# Tuning an antibody Fv against a bacterial PH domain-containing protein

The starting design was an antibody Fv modelled against a largely helical site on a PH domain-containing protein from the Terrabacteria group. All structures and effects here were computed, and none was confirmed by experiment.

Target sequence: MKNVTKDERENWIINIENTASTISSQLGSAVVDGVFQRYGAHSVENLNPSDLPDVFSELYAIEADLR

Starting Fv: VH: EVKLEESGGGLVQPGGSMKLSCAASGFTFSLHKMDWVRQSPEKGLEWVAEITRRLKGYATNYAESVKGRFTISRDDSRSVVYLQMNNLKPEDTGIYYCTGLLSIYWGQGTTLTVSS VL: DIVLTQSPASLAVSLGQRATISCRASESLLSDRYHYLNWFQQKAGQPPKFLIYAASIRGSGVPARFSGSGSGTDFSLIIHPVEEDDTAVYFCQQDVKVPYTFGGGTKLEIK

Here is the predicted structure of the unmutated complex.
């Protein structure tokens, strides 16, 4: 779980950025910022690689509710 | 680190009422839809109810089999979701699970038995 | 309502081999950029444990031997190599529209 490869990290970041962009455009950037801040980060680049799957799953659930 | 803990299950007679609770932690509760799902040997896994997040006005949806009898609600300040169940029937018997983040997280369940 | 049909109902797979479990939906599970199809594992006496969401994304802490594939209406859970600990019932579920529905389950036995 702790070891995320460089390629896996890049894929998670892309997924997070795409989902975060959709959430920000509809709900505002504060929602996304709040999720990052719970993981001690100011941006996706500041997230620990081991946290990326959990951050994405939370953003994925928020985006899905926009449907 | 996400935790969902259901409580409030037990034995109840047909026509009775019961209220389930689910305490949540480890995520930003007010941003997420919450659901109840039940499981029985005869019907398997069955979605029961959802309540949307604060920004969607706490809108609710119910499975047809429970409409008018069950009410889902939430208290964001306490991070708790509830299921009020009225006019209970034997077919409501099962294990009731609280779920979050589109069923990515499940509690351990609480058992409801509706029997004479 | 979206009907999810799992097959087979049960299977036995030798240790170290490949298990493939199918889930077919009565209509497309695609909405925007994701197929809203989840996979769960349930061992006797335990709550369901999340494995895969969005058809192919492994949950946190899920071993790499579990993978999901498929699109539209046809989806698969693949376990390779199977281990003794994988004895369980596996369910698919759709999150695309109310009422959210589950497959009937597939029982996997090792050996």
């Amino acid at each position: 779980m702790k070891n995320v490869t460089k390629d896996e990290r890049e894929n998670w970041i892309i997924n997070i950025e795409n989902t975060a962009s959709t959430i920000s455009s509809q709900l505002g950037s504060a929602v996304v910022d709040g999720v990052f801040q719970r993981y001690g980060a100011h941006s996706v680049e500041n997230l620990n690689p081991s946290d990326l799957p959990d951050v994405f799953s939370e953003l994925y659930a928020i985006e899905a509710d926009l449907r | 680190e996400v935790k969902l803990e259901e409580s409030g299950g037990g034995l109840v007679q047909p026509g009775g009422s019961m209220k389930l609770s689910c305490a949540a932690s480890g995520f930003t509760f007010s941003l997420h839809k919450m659901d109840w799902v039940r499981q029985s040997p005869e019907k398997g896994l069955e979605w029961v109810a959802e309540i949307t997040r604060r920004l969607k006005g706490y809108a609710t949806n119910y499975a047809e089999s429970v409409k008018g009898r069950f009410t889902i609600s939430r208290d964001d300040s306490r991070s708790v979701v509830y299921l009020q169940m009225n006019n209970l029937k034997p077919e409501d018997t099962g294990i009731y699970y609280c779920t979050g983040l589109l069923s990515i997280y499940w509690g351990q369940g609480t058992t409801l038995t509706v029997s004479s | 309502d979206i009907v999810l049909t799992q097959s087979p109902a049960s299977l036995a797979v030798s240790l170290g081999q490949r298990a493939t479990i199918s889930c077919r939906a009565s209509e497309s599970l695609l909405s925007d950029r994701y197929h809203y199809l989840n996979w769960f594992q349930q061992k006797a006496g335990q709550p369901p444990k999340f494995l895969i969401y969005a058809a192919s994304i492994r949950g946190s802490g899920v071993p790499a031997r579990f993978s999901g594939s498929g699109s539209g209406t046809d989806f698969s859970l693949i376990i390779h190599p199977v281990e003794e600990d994988d004895t369980a019932v596996y369910f698919c579920q759709q999150d695309v529209k109310v009422p959210y529905t589950f497959g009937g389950g597939t029982k996997l036995e090792i050996k």

HC and LC mark the binder's heavy and light chains, each numbered sequentially, and residues without a chain label belong to the target.

The light chain gathered around F56 and Y60, with LC Y34, LC Y36, LC Y53 and LC A54 all touching Y60. The heavy chain lay along E58, A61, I62 and D65. Each variant was made from the best design so far, called the parent sequence.

## LC D32I + LC A54V

Computationally, the binder carrying LC D32I + LC A54V bound far less favorably than the parent sequence. LC D32 in CDR-L1 had only grazed R67, while LC A54 in CDR-L2 sat against Y60. Branched valine may have crowded that ring, but the variant had no reliable placement, and neither mutation can be blamed alone.

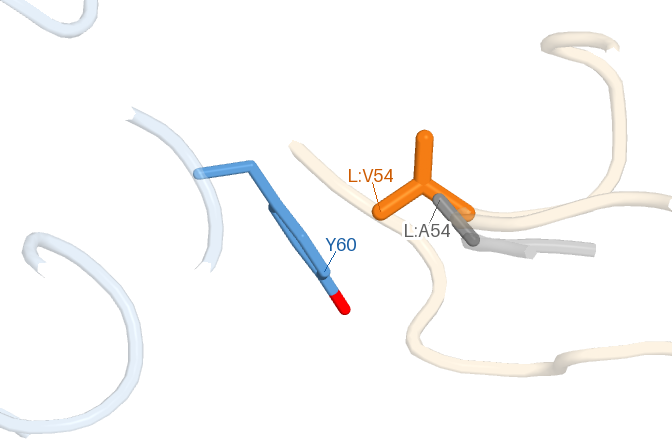
LC A54V beside target Y60, with the old side chain gray, the new one orange and target residues blue. Only one of the repeated predictions is pictured each time, with dashes for its possible hydrogen bonds; the text follows the consensus of the predictions, so the two can differ.

## HC L101S

With HC L101S, predicted affinity fell below that of the parent sequence. This CDR-H3 leucine had rested on E58 and A61. A small, polar serine would probably cover that surface poorly, although the model could not place the variant with confidence.

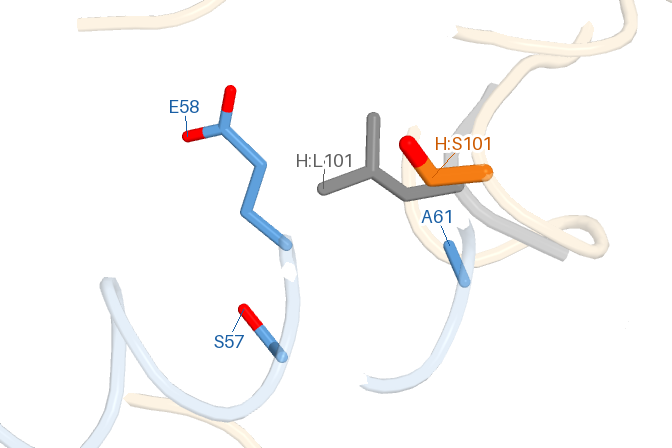
HC L101S with target S57, E58 and A61.

## LC Y34H

For LC Y34H, the result was a large loss in predicted binding. The CDR-L1 tyrosine had hydrogen-bonded to T19 while lying against F56 and Y60. Histidine is shorter and more polar, so it may have been unable to do both jobs. No trustworthy pose emerged to check this.

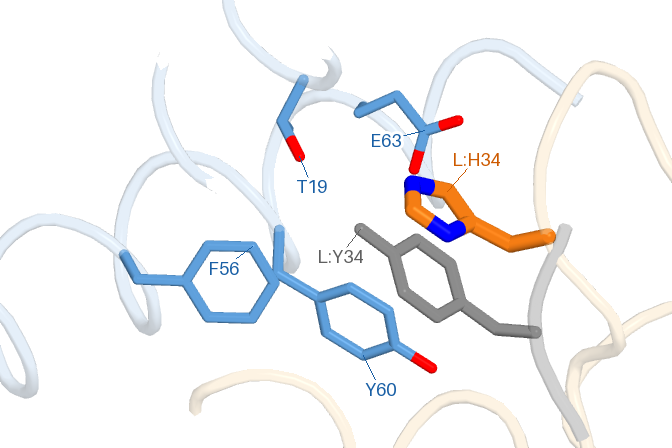
LC Y34H with target T19, F56, Y60 and E63.

## LC Y53S

In the model, LC Y53S bound less favorably than the parent sequence. This framework tyrosine had spanned F56, S57 and Y60, whereas serine reached only Y60. HC I104 picked up contact with S57, apparently too little to replace the ring.

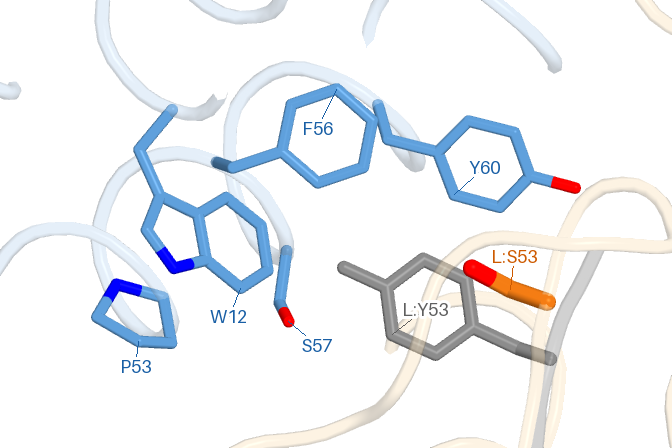
LC Y53S with target W12, P53, F56, S57 and Y60.

## HC L102G + LC S31I

Predicted affinity diminished with HC L102G + LC S31I. The CDR-H3 leucine had covered Y60, A61 and A64, but glycine hardly reached A61. The new CDR-L1 isoleucine leaned on R67, which serine had only brushed, and HC T28 gained a hydrogen bond to R38. Lost packing plausibly outweighed these additions, though the mutations were not separated.

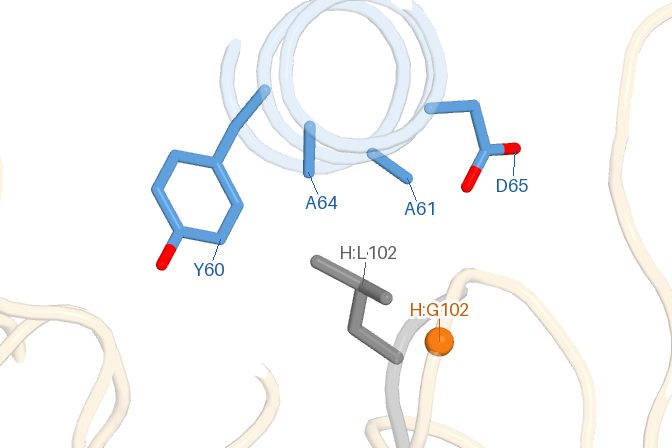
HC L102G with target Y60, A61, A64 and D65.

## HC R53P

The outcome for HC R53P was a gain in predicted binding, and it became the parent sequence. The CDR-H2 arginine's salt bridge to D65 disappeared, with proline scarcely touching that residue. Meanwhile HC T28 hydrogen-bonded to E58 and HC L101 reached S57. Proline restricts the backbone and may have helped the heavy chain settle, while an exposed salt bridge can be worth little.

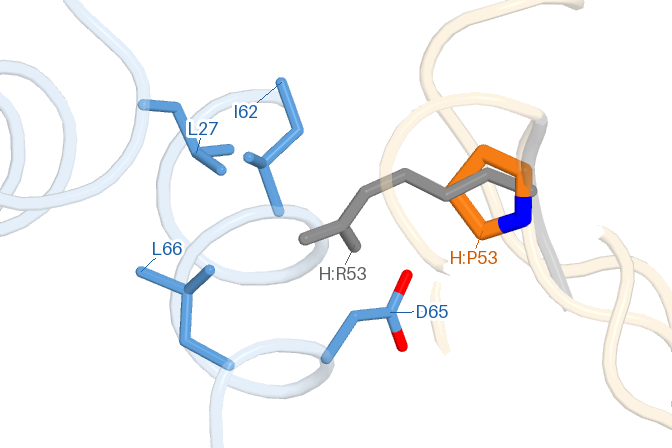
HC R53P with target L27, I62, D65 and L66.

## HC L102Q

Computationally, HC L102Q bound comparably to the parent sequence and was not kept. Glutamine held leucine's contacts with A61 and A64 but gave up Y60. HC K33 gained packing on D65, while HC L101 left S57. A polar side chain of similar length seemed acceptable here.

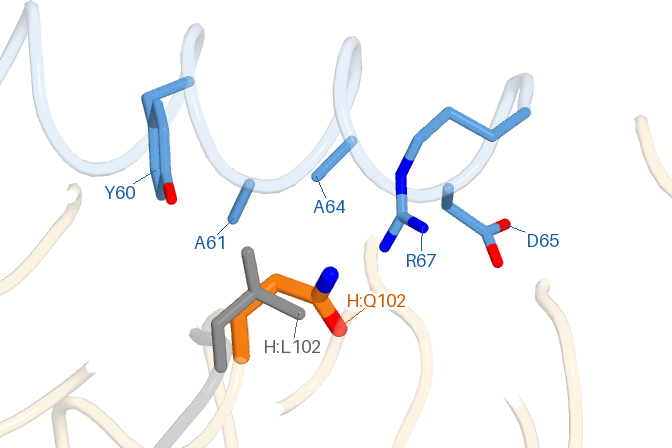
HC L102Q with target Y60, A61, A64, D65 and R67.

## HC H32R

With HC H32R, predicted affinity dropped sharply. The CDR-H1 histidine had hydrogen-bonded to E58 and nestled against E58 and I62. Arginine kept I62 but reached toward A61, bonding to its backbone, and formed a salt bridge with D65.

CDR-H2 gained contacts with L27 and L66, but HC T28 lost E58, HC L31 lost I62 and HC L101 lost S57. The longer side chain may have unseated its neighbors.

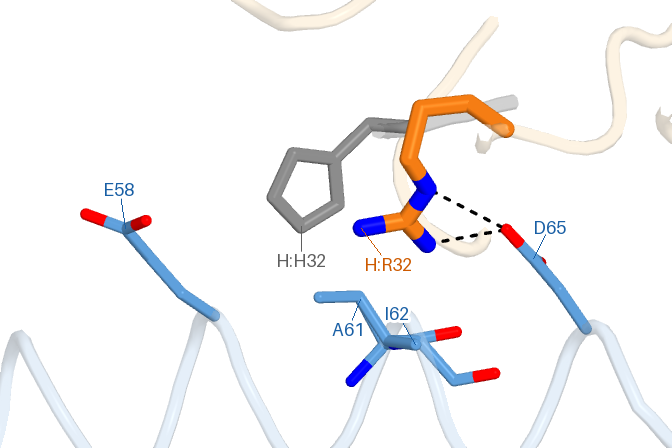
HC H32R with target E58, A61, I62 and D65.

## LC D95R

Modelled binding improved with LC D95R, which was carried forward. This CDR-L3 position hydrogen-bonded to R67 through its backbone both before and after, so its own contacts did not explain the gain. HC K33 acquired packing and a salt bridge with D65. Reversing the charge may also have suited the acidic stretch around E63 and D65.

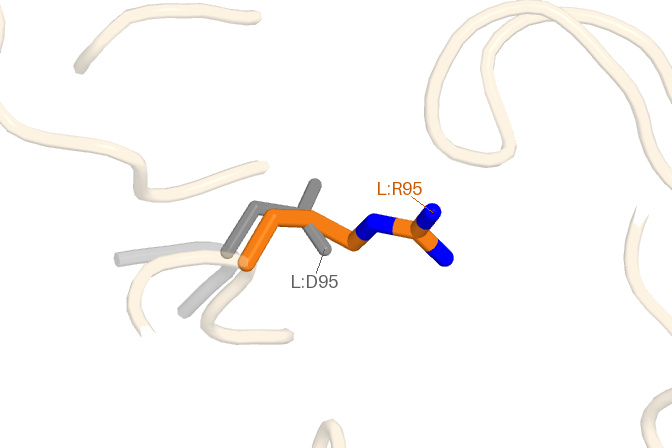
A close-up of LC D95R, with no target residue near enough to be drawn.

## LC Y53W

The binder carrying LC Y53W was predicted to bind much less favorably than the parent sequence. Tryptophan retained tyrosine's contacts with F56, S57 and Y60 and added W12, so the contacts alone gave no reason for the loss. Since serine also fared poorly, tyrosine's size and shape may have been a particularly close fit.

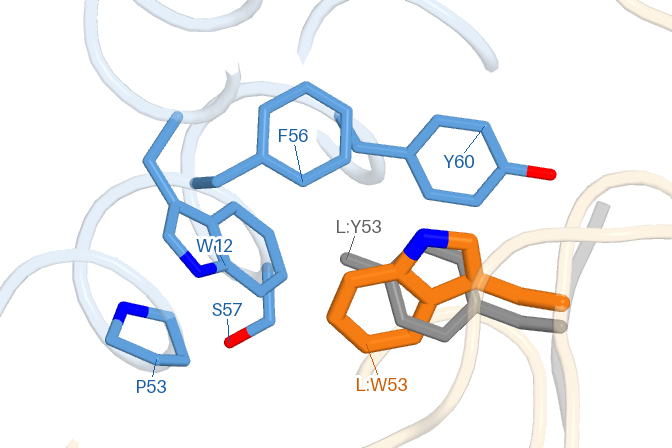
LC Y53W with target W12, P53, F56, S57 and Y60.

## LC Y36H

Predicted affinity was greatly reduced by LC Y36H. The CDR-L1 tyrosine had stretched across Y60, A64 and R67. Histidine kept Y60 and A64 and hydrogen-bonded to Y60, but no longer reached R67, to which LC S31 now bonded. The larger ring's coverage was probably worth more than these polar additions.

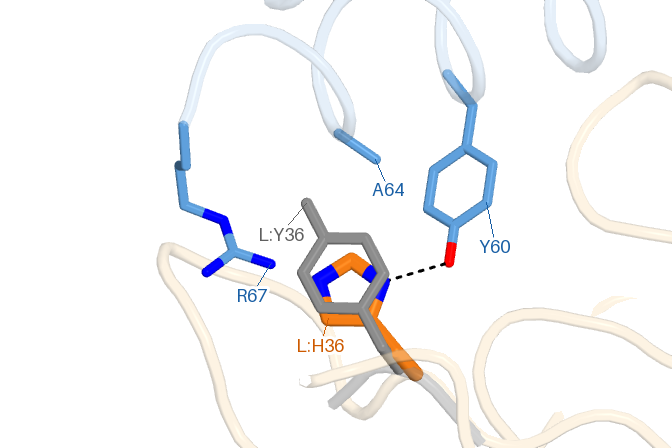
LC Y36H with target Y60, A64 and R67.

## LC A54M

For LC A54M, the computed result was a large loss relative to the parent sequence. Methionine extended alanine's contact with Y60 to F56. LC Y34 and LC Y36 gained hydrogen bonds to E63 and R67 respectively, while LC R33 lost its bond to T22. Extra bulk may have disturbed a snug fit, which would also be consistent with the earlier valine variant.

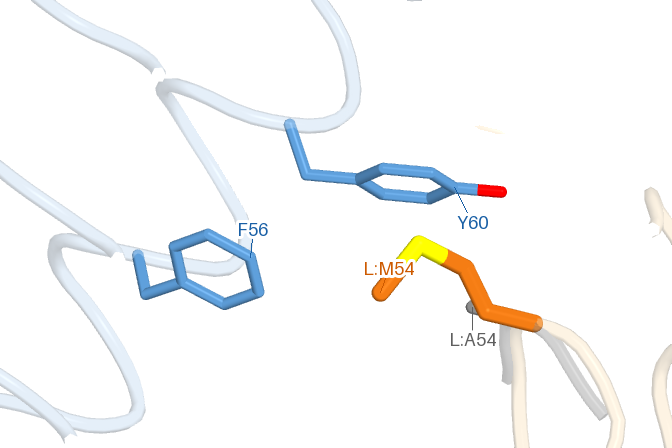
LC A54M with target F56 and Y60.

## HC L55V + HC L102Q

Computationally, HC L55V + HC L102Q bound more favorably and became the parent sequence. In CDR-H2, leucine had barely met V31, whereas valine settled against L27. HC Q102 kept the Y60 and A61 contacts that leucine made in this parent, and added A64 and a hydrogen bond to D65.

HC K33 and HC P53 also engaged D65 further, and HC H32 gained A61, while HC T28 and HC H32 lost their hydrogen bonds to E58. HC L102Q alone had been neutral in an earlier parent, so the benefit could have come from valine, the pairing or the changed background.

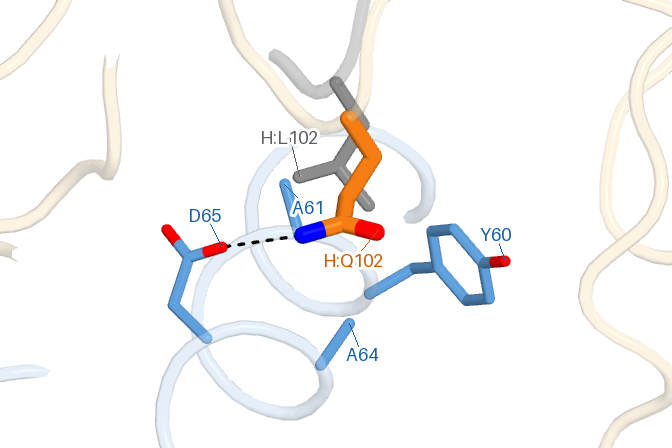
HC L102Q with target Y60, A61, A64 and D65.

## LC R95D + LC V96D

Predicted affinity declined with LC R95D + LC V96D. Both CDR-L3 positions kept their backbone bonds to R67, and LC D96 added a salt bridge to it. Extra negative charge near an acidic helix may have cost more than that bridge returned. The pair also undid the earlier LC D95R gain, so the effect of LC V96D itself remained unclear.

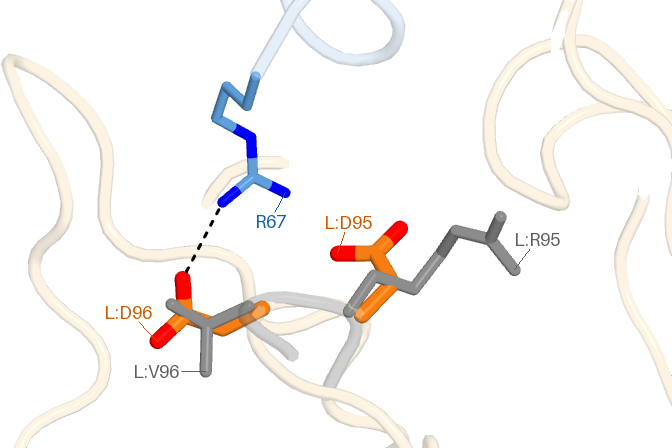
LC R95D + LC V96D with target R67.

## HC I104M

HC I104M came out level with the parent sequence in predicted binding and was set aside. In CDR-H3, methionine lay against S57 and Y60, which isoleucine had only skimmed. HC H32 gained a hydrogen bond to D65, but it and HC L101 lost packing on E58, so the changes may have cancelled out.

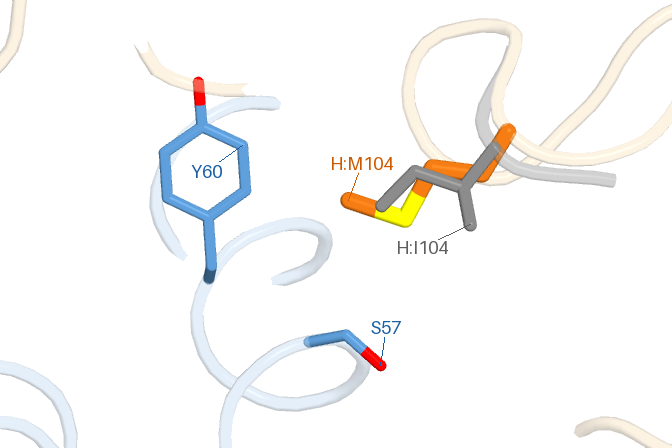
HC I104M with target S57 and Y60.

## LC I57V

In the model, LC I57V bound about as well as the parent sequence, which stayed in place. Both CDR-L2 side chains touched W12 and F56, suggesting that isoleucine's extra carbon contributed little.

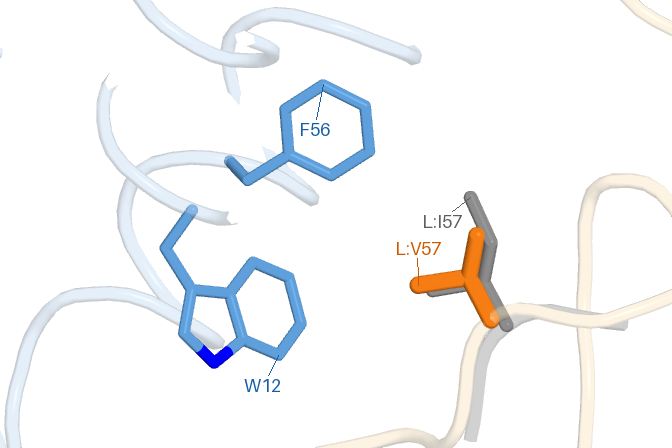
LC I57V with target W12 and F56.

## The final design

The best design carried HC R53P + HC L55V + HC L102Q + LC D95R. Its interface was modelled with confidence, and its predicted binding was far better than that of the starting Fv.

Final Fv: VH: EVKLEESGGGLVQPGGSMKLSCAASGFTFSLHKMDWVRQSPEKGLEWVAEITPRVKGYATNYAESVKGRFTISRDDSRSVVYLQMNNLKPEDTGIYYCTGLQSIYWGQGTTLTVSS VL: DIVLTQSPASLAVSLGQRATISCRASESLLSDRYHYLNWFQQKAGQPPKFLIYAASIRGSGVPARFSGSGSGTDFSLIIHPVEEDDTAVYFCQQRVKVPYTFGGGTKLEIK

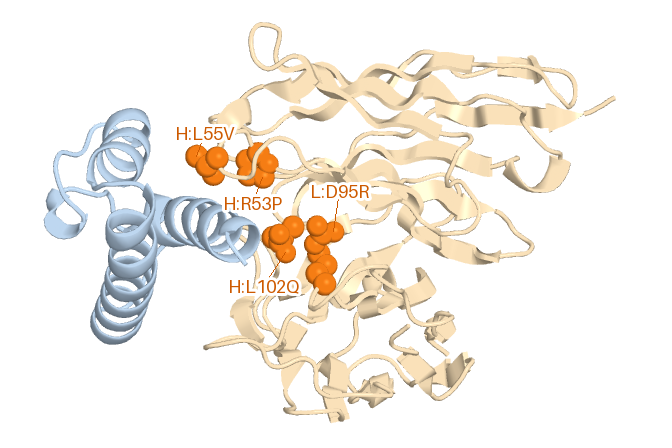
The whole final complex, with the target pale blue, the binder pale orange and side chains that differ from the start shown as orange spheres.

## What this target wants from a binder

Around F56 and Y60, the predictions favored tyrosines at LC 34, LC 36 and LC 53 and a small alanine at LC 54. Either isoleucine or valine served at LC 57, against W12 and F56.

Along E58 to D65, they favored leucine over serine at HC 101, histidine over arginine at HC 32, and leucine or glutamine at HC 102. CDR-H2 did best with proline at HC 53 and, alongside HC Q102, valine at HC 55 facing L27. LC 95 and LC 96 held R67 through their backbones, with arginine preferred to aspartate at LC 95.

The predictions argued against shrinking the light-chain tyrosines, adding bulk at LC 53 or LC 54, and making CDR-L3 more acidic. They also gave little reason to chase salt bridges, since several variants gained one and still lost predicted affinity.